The target was CutA, a bacterial divalent-cation tolerance protein.

Target sequence: MLVCLVTAPHPEDAHRIARALVEERLAACVNVVPGVRSVYRWQGAVEEAGEVLLVVKTTRDRFPALRDRIAALHPYQVPEVVSLPVEDALAAYRVWVEESVAEAEPPREA

The site spanned the loop and helix from P9 to R16, strand residues between R37 and V52, and the helix end and loop from A71 to E80. It mixed acidic side chains with aromatic rings and prolines. The binder was an antibody Fv.

Starting sequences: VH: QVQLVQSGAEVKKPGASVKVSCKASGYTFTGAWVHWVRQAPGQGLEWMGYINPKTGETKYNEKFRGKATMTSDTSASTAYMELSSLRSDDTAVYYCARGYFRSGALAYWGQGTTVTVSS VL: DIVMTQSPSTLSASVGDRVTITCKASQDIEEWLAWYQQKPGKAPKLLISDADILRSGVPSRFSGSGSGTEFTLTISSLQPDDFATYFCQQYYSYPFTFGQGTKLEIK

The two are predicted to dock like this:
């Protein structure tokens, strides 16, 4: 299980990206977090920008497709897409994440 | 140096069409979206929409849906906007613009293209 | 669509004056607001993004403030080069929308 950090330039693009990732089963869930101020170096200067943080829950198997899809959808030339391994999680939540990004249909309940 | 250089002024009759070009340099063209903004004489600014040159995806302000068509040519690093069925109230300056490195604010602008529609 | 309303529409002031231009949004747009300067026959120039972040190369006499629905652009000591029209613009959601503009005239 992975948690990925992604930033976006404003709320509508953040929500657009988040929705696409969930609809396409690349992520189980995306939190859209406002109020982020990014500080970075660009063209020899330290600059600031307001951004929206996406906290993406997905699996290791899905990450290459997730990363590539974000790059295609993203208005930035160099989008921030960083993954973190999840050390531990509530077991039911981990199962839910895995099922939510699976391409095969879930087994029917008996 | 990011530069957006637009095609020259156009004078058209009602009912014609016009295609405005926006040639980009100083960055990887597919790495940023191109926005189009209109300014009628003595008026404010109106956002018309964008194109994502990497995917060809467009989004239009509903006001210009069916009026404007946005395309791009990656091999020429050029975005285009075509206006169809021109009317006198399409007379305006048309700008292309793009966002900053990590911002949705429109930091880089073309010089503008004046389109005049006269009967 | 989010309507952006600027006041005043025209402002006359003298060199050295402190001037303030106000922009109101028809709904909460948080901090997703930019200010532009436009001189006759020229493209708009981005001055401020995110309501209060001054773009590199813009004189420090320019400042922005506000959040939610009310925003201000302030010029602390007006200079001759500041004669222009000023626009606010929201980029919270599409369609992006601009205020109608404030023409700053120097006495």
């Amino acid at each position: 299980m992975l948690v990925c950090l992604v930033t976006a330039p404003h709320p509508e693009d953040a929500h657009r990206i988040a929705r696409a990732l969930v609809e396409e089963r690349l992520a189980a869930c995306v939190n859209v977090v406002p109020g982020v101020r990014s500080v970075y170096r660009w063209q020899g200067a330290v600059e600031e920008a307001g951004e929206v943080l996406l906290v993406v829950k997905t699996t290791r198997d899905r990450f290459p497709a997730l990363r590539d899809r974000i790059a295609a959808l993203h208005p930035y030339q160099v989008p921030e897409v960083v993954s973190l391994p999840v050390e531990d999680a509530l077991a039911a939540y981990r199962v839910w994440v895995e099922e939510s990004v699976a391409e095969a249909e879930p087994p029917r309940e008996a | 140096q990011v530069q957006l250089v637009q095609s020259g002024a156009e004078v058209k009759k009602p009912g014609a069409s016009v295609k405005v070009s926006c040639k980009a340099s100083g960055y990887t063209f597919t790495g940023a979206w191109v926005h189009w903004v209109r300014q009628a004489p003595g008026q404010g600014l109106e956002w018309m929409g964008y194109i994502n040159p990497k995917t060809g995806e467009t989004k239009y302000n509903e006001k210009f849906r069916g009026k404007a068509t946005m395309t791009s040519d990656t091999s020429a690093s050029t975005a285009y906007m075509e206006l169809s069925s021109l009317r006198s109230d399409d007379t305006a300056v048309y700008y292309c613009a793009r966002g900053y490195f990590r911002s949705g604010a429109l930091a880089y602008w073309g010089q503008g293209t004046t389109v005049t529609v006269s009967s | 669509d989010i309507v952006m309303t600027q006041s005043p529409s025209t402002l006359s002031a003298s060199v050295g004056d402190r001037v303030t231009i106000t922009c109101k949004a028809s709904q909460d747009i948080e901090e997703w607001l930019a200010w532009y300067q436009q001189k006759p026959g020229k493209a708009p120039k981005l001055l401020i993004s995110d309501a209060d972040i001054l773009r590199s190369g813009v004189p420090s006499r320019f400042s922005g403030s506000g959040s939610g629905t009310e925003f201000t652009l302030t010029i602390s000591s007006l200079q001759p080069d500041d004669f222009a029209t000023y626009f606010c613009q929201q980029y919270y959601s599409y369609p992006f929308t601009f205020g109608q503009g404030t023409k700053l005239e120097i006495k």

Binder residues carry the prefix H: (heavy chain) or L: (light chain), and target residues have none. Numbering is sequential along each chain. All structures were modelled, and every effect on binding came from a calculation rather than an experiment. Each trial was compared with the parent sequence, the best design up to that point.

## Trial 1: H:T28

The first mutation was T to Y at position H:28, where the CDR-H1 threonine grazed Q77. Predicted binding was essentially unchanged, and the parent sequence was kept. The tyrosine also only brushed Q77, so its larger ring apparently added nothing useful.

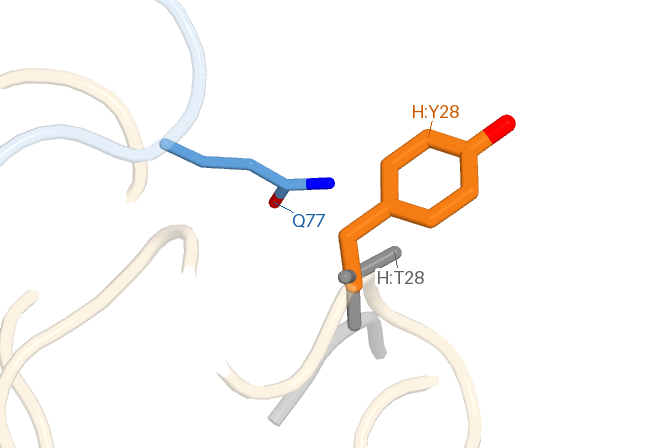
T to Y at position H:28 near Q77, with the old side chain gray, the new one orange and the target blue. Here and below, any dashes link polar atoms that lie close in one sampled model; the text goes by what most predictions agree on, which may be fewer bonds.

## Trial 2: H:W33 and H:F101

W to Y at position H:33 was combined with F to Y at position H:101. The tryptophan lay against D13, R16, H74 and P75, and the phenylalanine against Y40 and W42. Predicted affinity was higher, and both mutations were carried forward. H:Y33 kept H74 and P75 and hydrogen-bonded to R16 and the L73 backbone. H:Y101 kept its aromatic partners and bonded to Y40 through its own backbone. Adding polar bonds while retaining ring packing probably helped, though neither mutation was isolated.

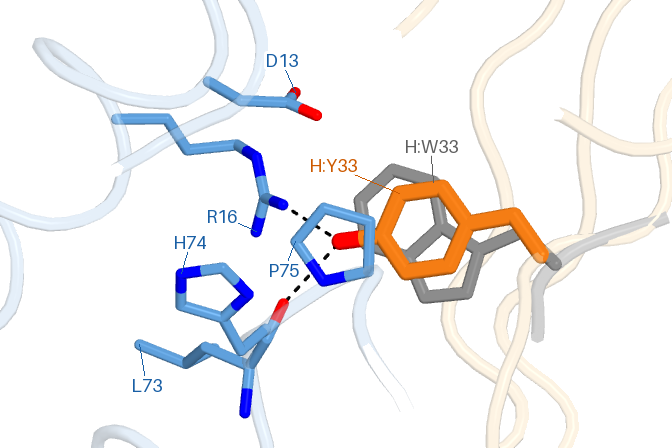
W to Y at position H:33, with D13, R16, L73, H74 and P75.

## Trial 3: H:K54

K to F at position H:54 replaced a lysine that rested on A72 and hydrogen-bonded to the A71 backbone. The variant came out behind in the prediction. Phenylalanine still met A72 but could not donate a hydrogen bond, a likely drawback at this helix end.

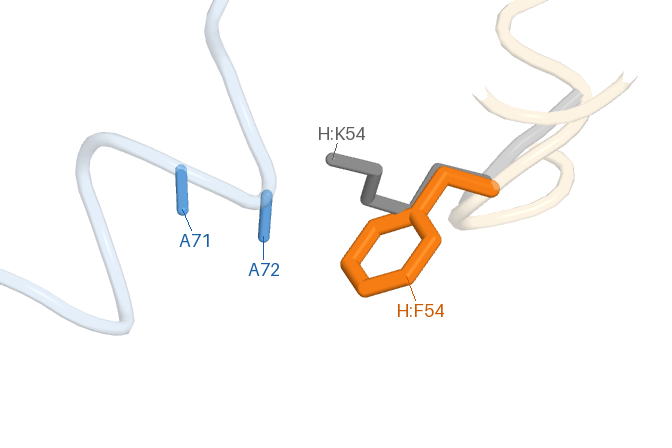
K to F at position H:54, beside A71 and A72.

## Trial 4: H:Y50 and H:K54

Y to T at position H:50, which lightly touched R16, accompanied K to E at position H:54, the partner of A71 and A72. Predicted binding was greatly reduced. No reliable complex was obtained, leaving the new contacts unknown. Glutamate may have suited the backbone carbonyls poorly, or the lost ring may have supported neighbouring loops.

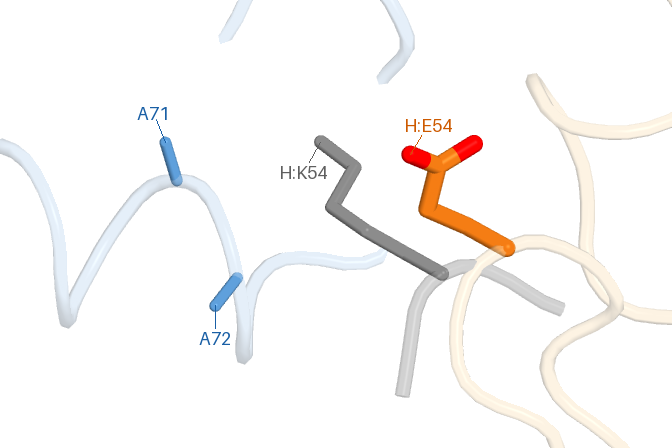
K to E at position H:54, with A71 and A72.

## Trial 5: H:R102 and L:D50

The mutations were R to W at position H:102 and D to E at position L:50. The arginine formed salt bridges with E51 and E80 and lay against Y40 and Y76, while the aspartate bonded to the G50 backbone. The pair was predicted to be severely damaging, and the binder could not be placed with confidence. Removing the positive charge from these glutamates was a plausible cause, although the longer L:E50 may have contributed.

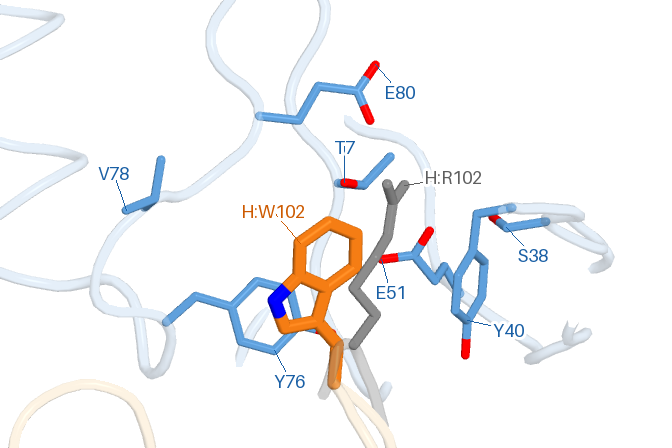
R to W at position H:102, among Y40, E51, Y76 and E80.

## Trial 6: H:T28 and H:E57

T to N at position H:28 was paired with E to D at position H:57. In this parent, the threonine hydrogen-bonded to Q77 and the glutamate formed a salt bridge with R16. The mutations were predicted to be tolerated, but brought no gain and were not kept. H:N28 only skimmed Q77 and H:D57 had no lasting contact, suggesting that both interactions were dispensable.

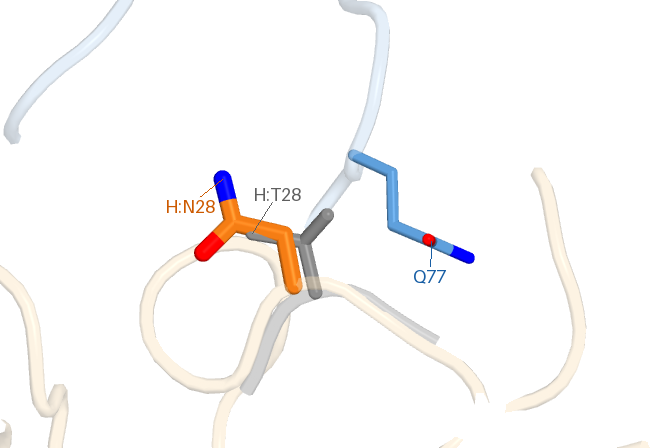
T to N at position H:28, next to Q77.

## Trial 7: L:E30 and L:Y94

This trial made E to F at position L:30, marginally in contact with P11 and P34, and Y to K at position L:94. The tyrosine lay across H10, E12 and D13, with hydrogen bonds to each. Predicted affinity was much lower, and no dependable binding pose emerged. Lysine probably could not reproduce the ring's fit, but its effect was not separated from that of L:F30.

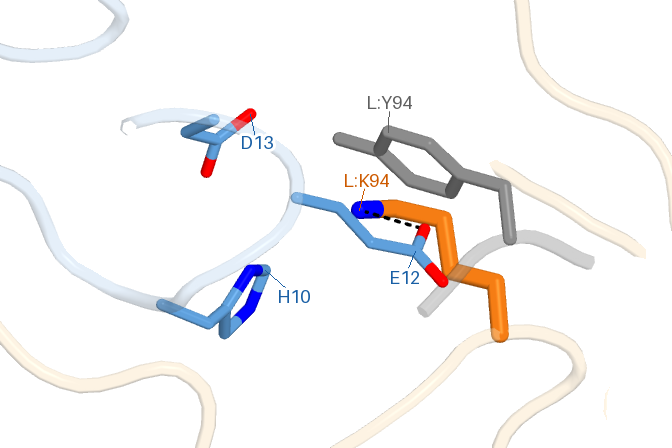
Y to K at position L:94, with H10, E12 and D13.

## Trial 8: H:G31 and H:T55

G to S at position H:31 came with T to N at position H:55. The glycine shared a backbone hydrogen bond with Q77, and the threonine sat against A72. The variant was expected to be a weaker binder. Serine kept the bond and pressed against Q77, but H:N55 scarcely reached A72 and H:Y33 lost its packing with H74. Looser contact around the helix end may have been responsible.

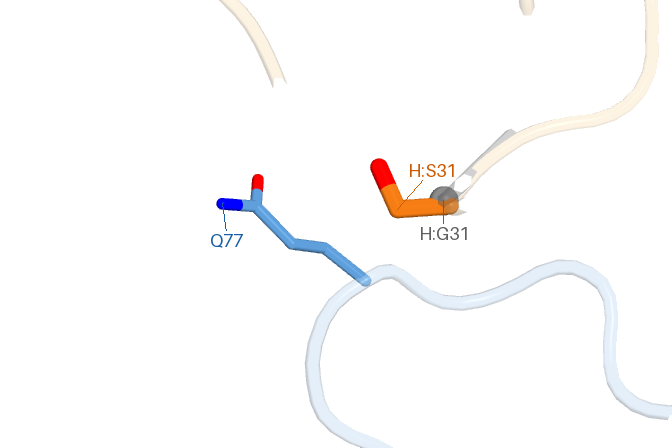
G to S at position H:31, beside Q77.

## Trial 9: L:S93

S to R at position L:93 altered a residue lying against E12. Predicted binding stayed about the same, and the parent sequence was retained. Arginine touched E12 without forming a salt bridge, which may explain why the complementary charge brought no benefit.

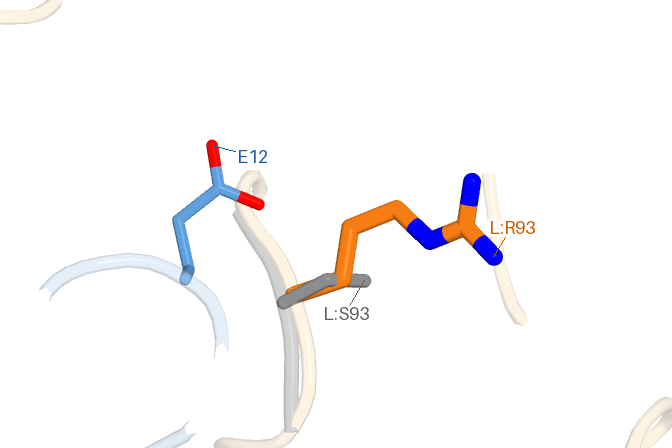
S to R at position L:93, beside E12.

## Trial 10: H:A32 and L:Y92

A to Q at position H:32, which grazed P75, was combined with Y to P at position L:92, which covered P11 and shared a backbone bond with E12. Predicted binding was reduced. Proline preserved those contacts and glutamine only brushed P75 to Q77, so local contacts offered little explanation. Elsewhere, H:Y101 lost its backbone bond to Y40.

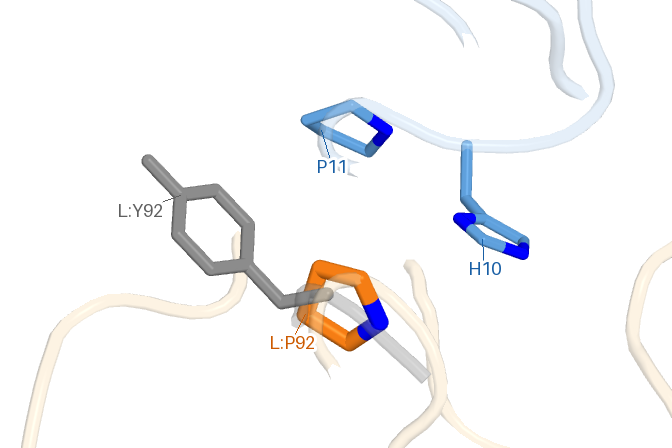
Y to P at position L:92, with H10 and P11.

## Trial 11: H:Y101

Y to R at position H:101 replaced a CDR-H3 residue that leaned on Y40 and W42 and bonded to Y40. The mutation was predicted to be damaging. Arginine kept only W42, while H:R102 lost its packing with E51 and L:R55 its salt bridge with E47. This aromatic patch appeared to prefer a ring to a flexible, charged chain.

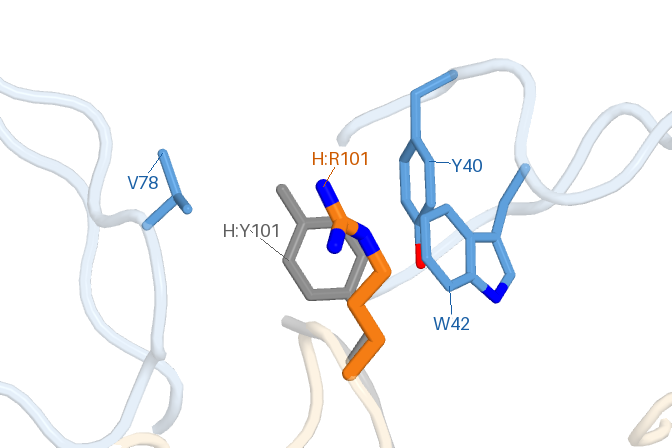
Y to R at position H:101, with Y40, W42 and V78.

## Trial 12: H:A32 and L:R55

A to S at position H:32 accompanied R to Y at position L:55. The alanine lightly touched P75, and the arginine formed a salt bridge with E47 and bonded to the E48 backbone. The variant came out ahead in the prediction and became the parent sequence. H:S32 still only grazed P75, and L:Y55 made no persistent contact. However, H:Y100 moved from E47 to A49 and the E48 backbone, and L:D50 settled against G50. The benefit was therefore probably indirect, and could not be assigned to either mutation.

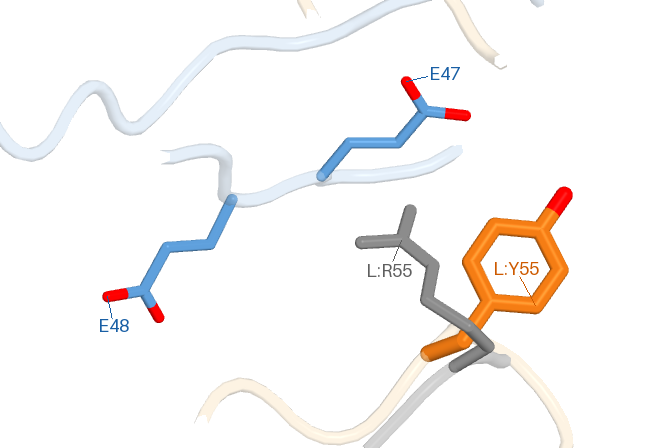
R to Y at position L:55, with E47 and E48.

## Trial 13: H:G31

G to R at position H:31 put a long side chain on the residue whose backbone bonded to Q77. Predicted affinity was lower. Arginine kept that bond and lay against Q77, but H:T28 lost its packing there, and the bonds from H:K54 to A71 and H:Y100 to E48 disappeared. The bulk may have shifted the binder, at a cost that new contacts did not repay.

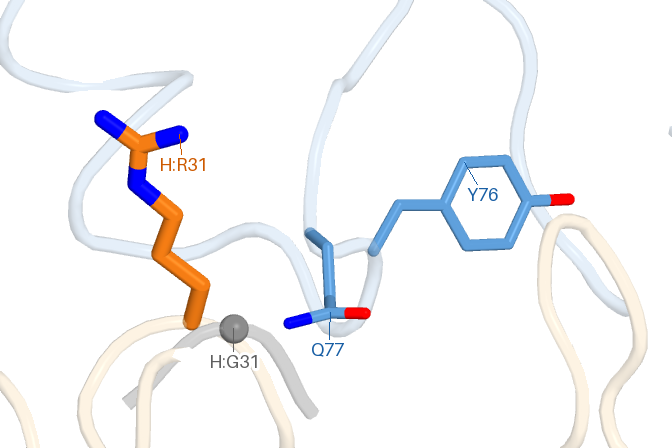
G to R at position H:31, near Y76 and Q77.

## Trial 14: H:Y101 and L:W32

The mutations were Y to F at position H:101 and W to Y at position L:32. The tyrosine contacted Y40, W42, Y76 and V78 and bonded to the V78 backbone. The tryptophan bridged the P9 to P11 and G50 to V52 segments. The variant was expected to be a weaker binder. H:F101 lost Y76 and the V78 bond, and L:Y32 reached only H10 and P11. Either the missing hydroxyl or the smaller ring could have accounted for this.

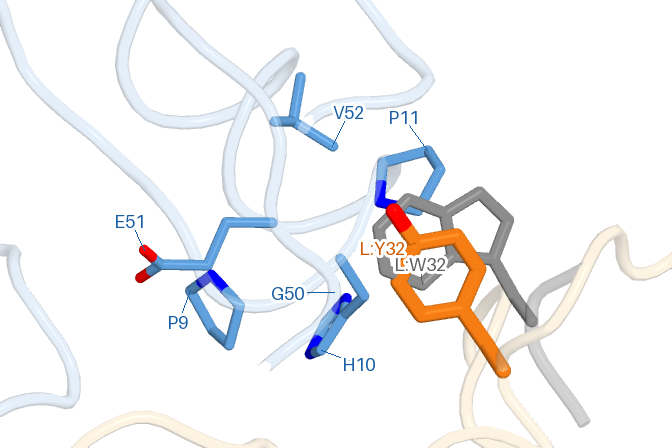
W to Y at position L:32, with P9 to P11 and G50 to V52.

## Trial 15: H:F29

F to D at position H:29 changed a CDR-H1 residue with no stable target contact. Predicted binding was improved, and the mutation was carried forward. Aspartate only skimmed Q77, but H:Y33 gained a backbone bond with P75 and L:Y94 regained packing with D13. The bonds from H:G31 to Q77 and H:K54 to A71 were lost. The loop may have reseated, although the contacts gave no clear explanation.

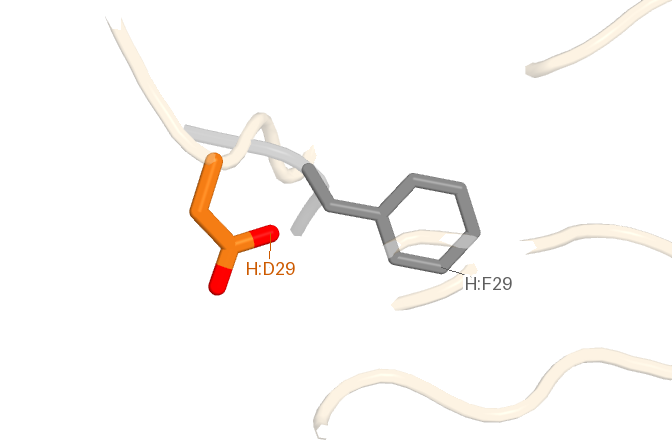
F to D at position H:29, with the old binder laid onto the new pose and no target residue close enough to draw.

## Trial 16: H:S32 and H:P53

S to A at position H:32, which now rested on Y76, was paired with P to T at position H:53, which had no consistent contact. The pair came out behind in the prediction. Alanine met Q77 and shared a backbone bond with P75, and threonine grazed Q77. H:Y33 lost its backbone bond with P75 and H:Y101 its bond to V78, possibly because one or both mutations altered loop shape.

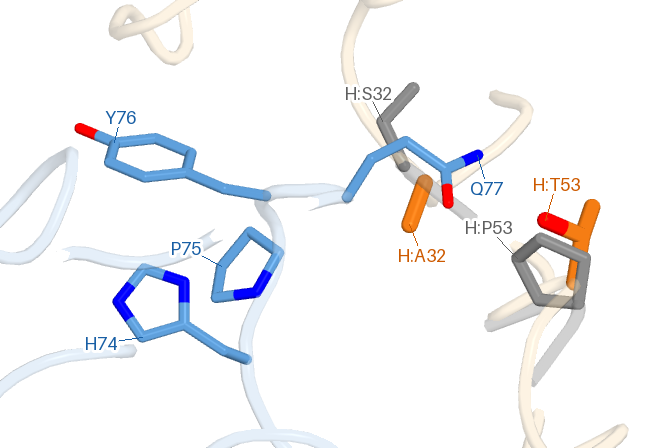
S to A at position H:32 and P to T at position H:53, with H74 to Q77.

## Trial 17: H:T55 and H:Y100

T to V at position H:55, against A72, came with Y to V at position H:100, which lay on A49 and bonded to the E48 backbone. Predicted binding was reduced. H:V55 kept A72, whereas H:V100 had no sustained contact, and other interactions shifted. Valine's short reach at H:100 was a likely cause, but was not tested alone.

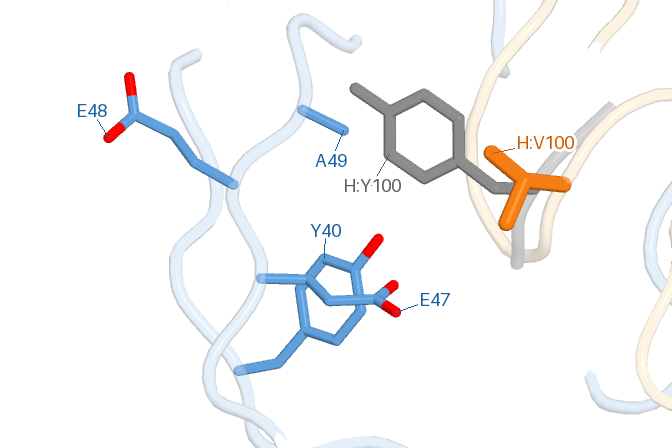
Y to V at position H:100, with Y40, E47, E48 and A49.

## Trial 18: L:I53 and L:Y92

I to V at position L:53, which contacted R37, E48 and A49, accompanied Y to I at position L:92, which covered P11. Predicted binding was about unchanged, so the parent sequence stood. L:V53 lost A49, while L:I92 kept P11 and gained a backbone bond with E12. These small changes may have balanced out.

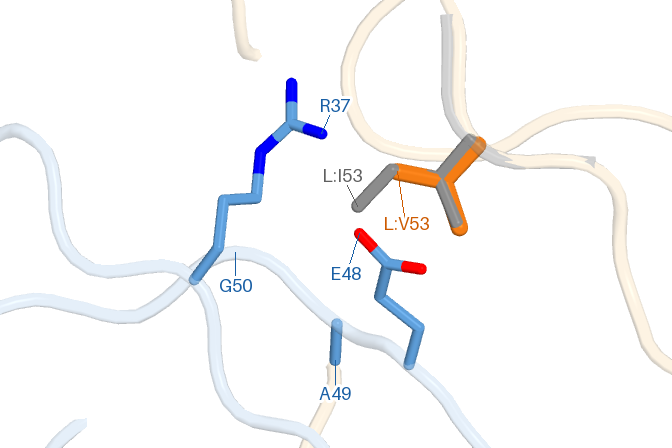
I to V at position L:53, with R37, E48, A49 and G50.

## The best design and the target's preferences

The best design came from trial 15 and was expected to be a much stronger binder than the start, with a confidently modelled interface. It carried H:D29, H:S32, H:Y33, H:Y101 and L:Y55.

Final sequences: VH: QVQLVQSGAEVKKPGASVKVSCKASGYTDTGSYVHWVRQAPGQGLEWMGYINPKTGETKYNEKFRGKATMTSDTSASTAYMELSSLRSDDTAVYYCARGYYRSGALAYWGQGTTVTVSS VL: DIVMTQSPSTLSASVGDRVTITCKASQDIEEWLAWYQQKPGKAPKLLISDADILYSGVPSRFSGSGSGTEFTLTISSLQPDDFATYFCQQYYSYPFTFGQGTKLEIK

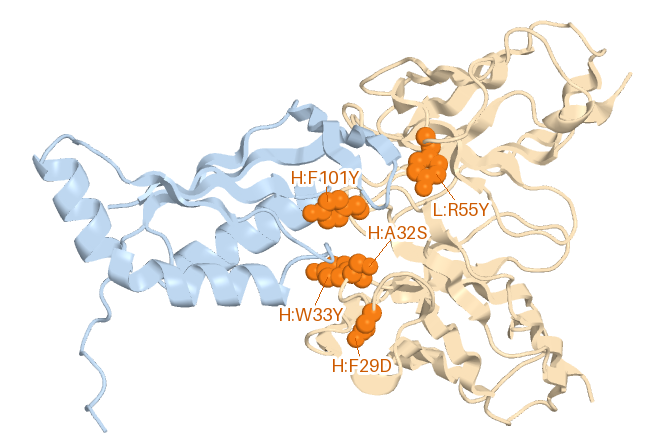
The final complex, with the target pale blue, the binder pale orange and side chains that differ from the start as orange spheres.

The predictions favored aromatic side chains able to hydrogen-bond, arranged around H:R102 and its salt bridges with E51 and E80. Tyrosine suited H:33 against R16 and L73 to P75, H:100 against E48 and A49, H:101 against Y40, W42 and V78, and L:94 against H10, E12 and D13. A broad tryptophan at L:32 spanned loop and strand, and lysine at H:54 offered a donor to the target backbone. Several of these preferences rested on paired mutations.

Away from the core, the predictions favored glycine at H:31 and aspartate over phenylalanine at H:29, along with H:S32 and L:Y55 as a pair. The substitutions tried at H:28, H:57, L:53 and L:93, and isoleucine at L:92, were predicted to be tolerated. The predictions argued against bulk at H:31, phenylalanine at H:54 and arginine at H:101, and most strongly against the combinations that removed H:R102 or L:Y94 or reversed the charge at H:54.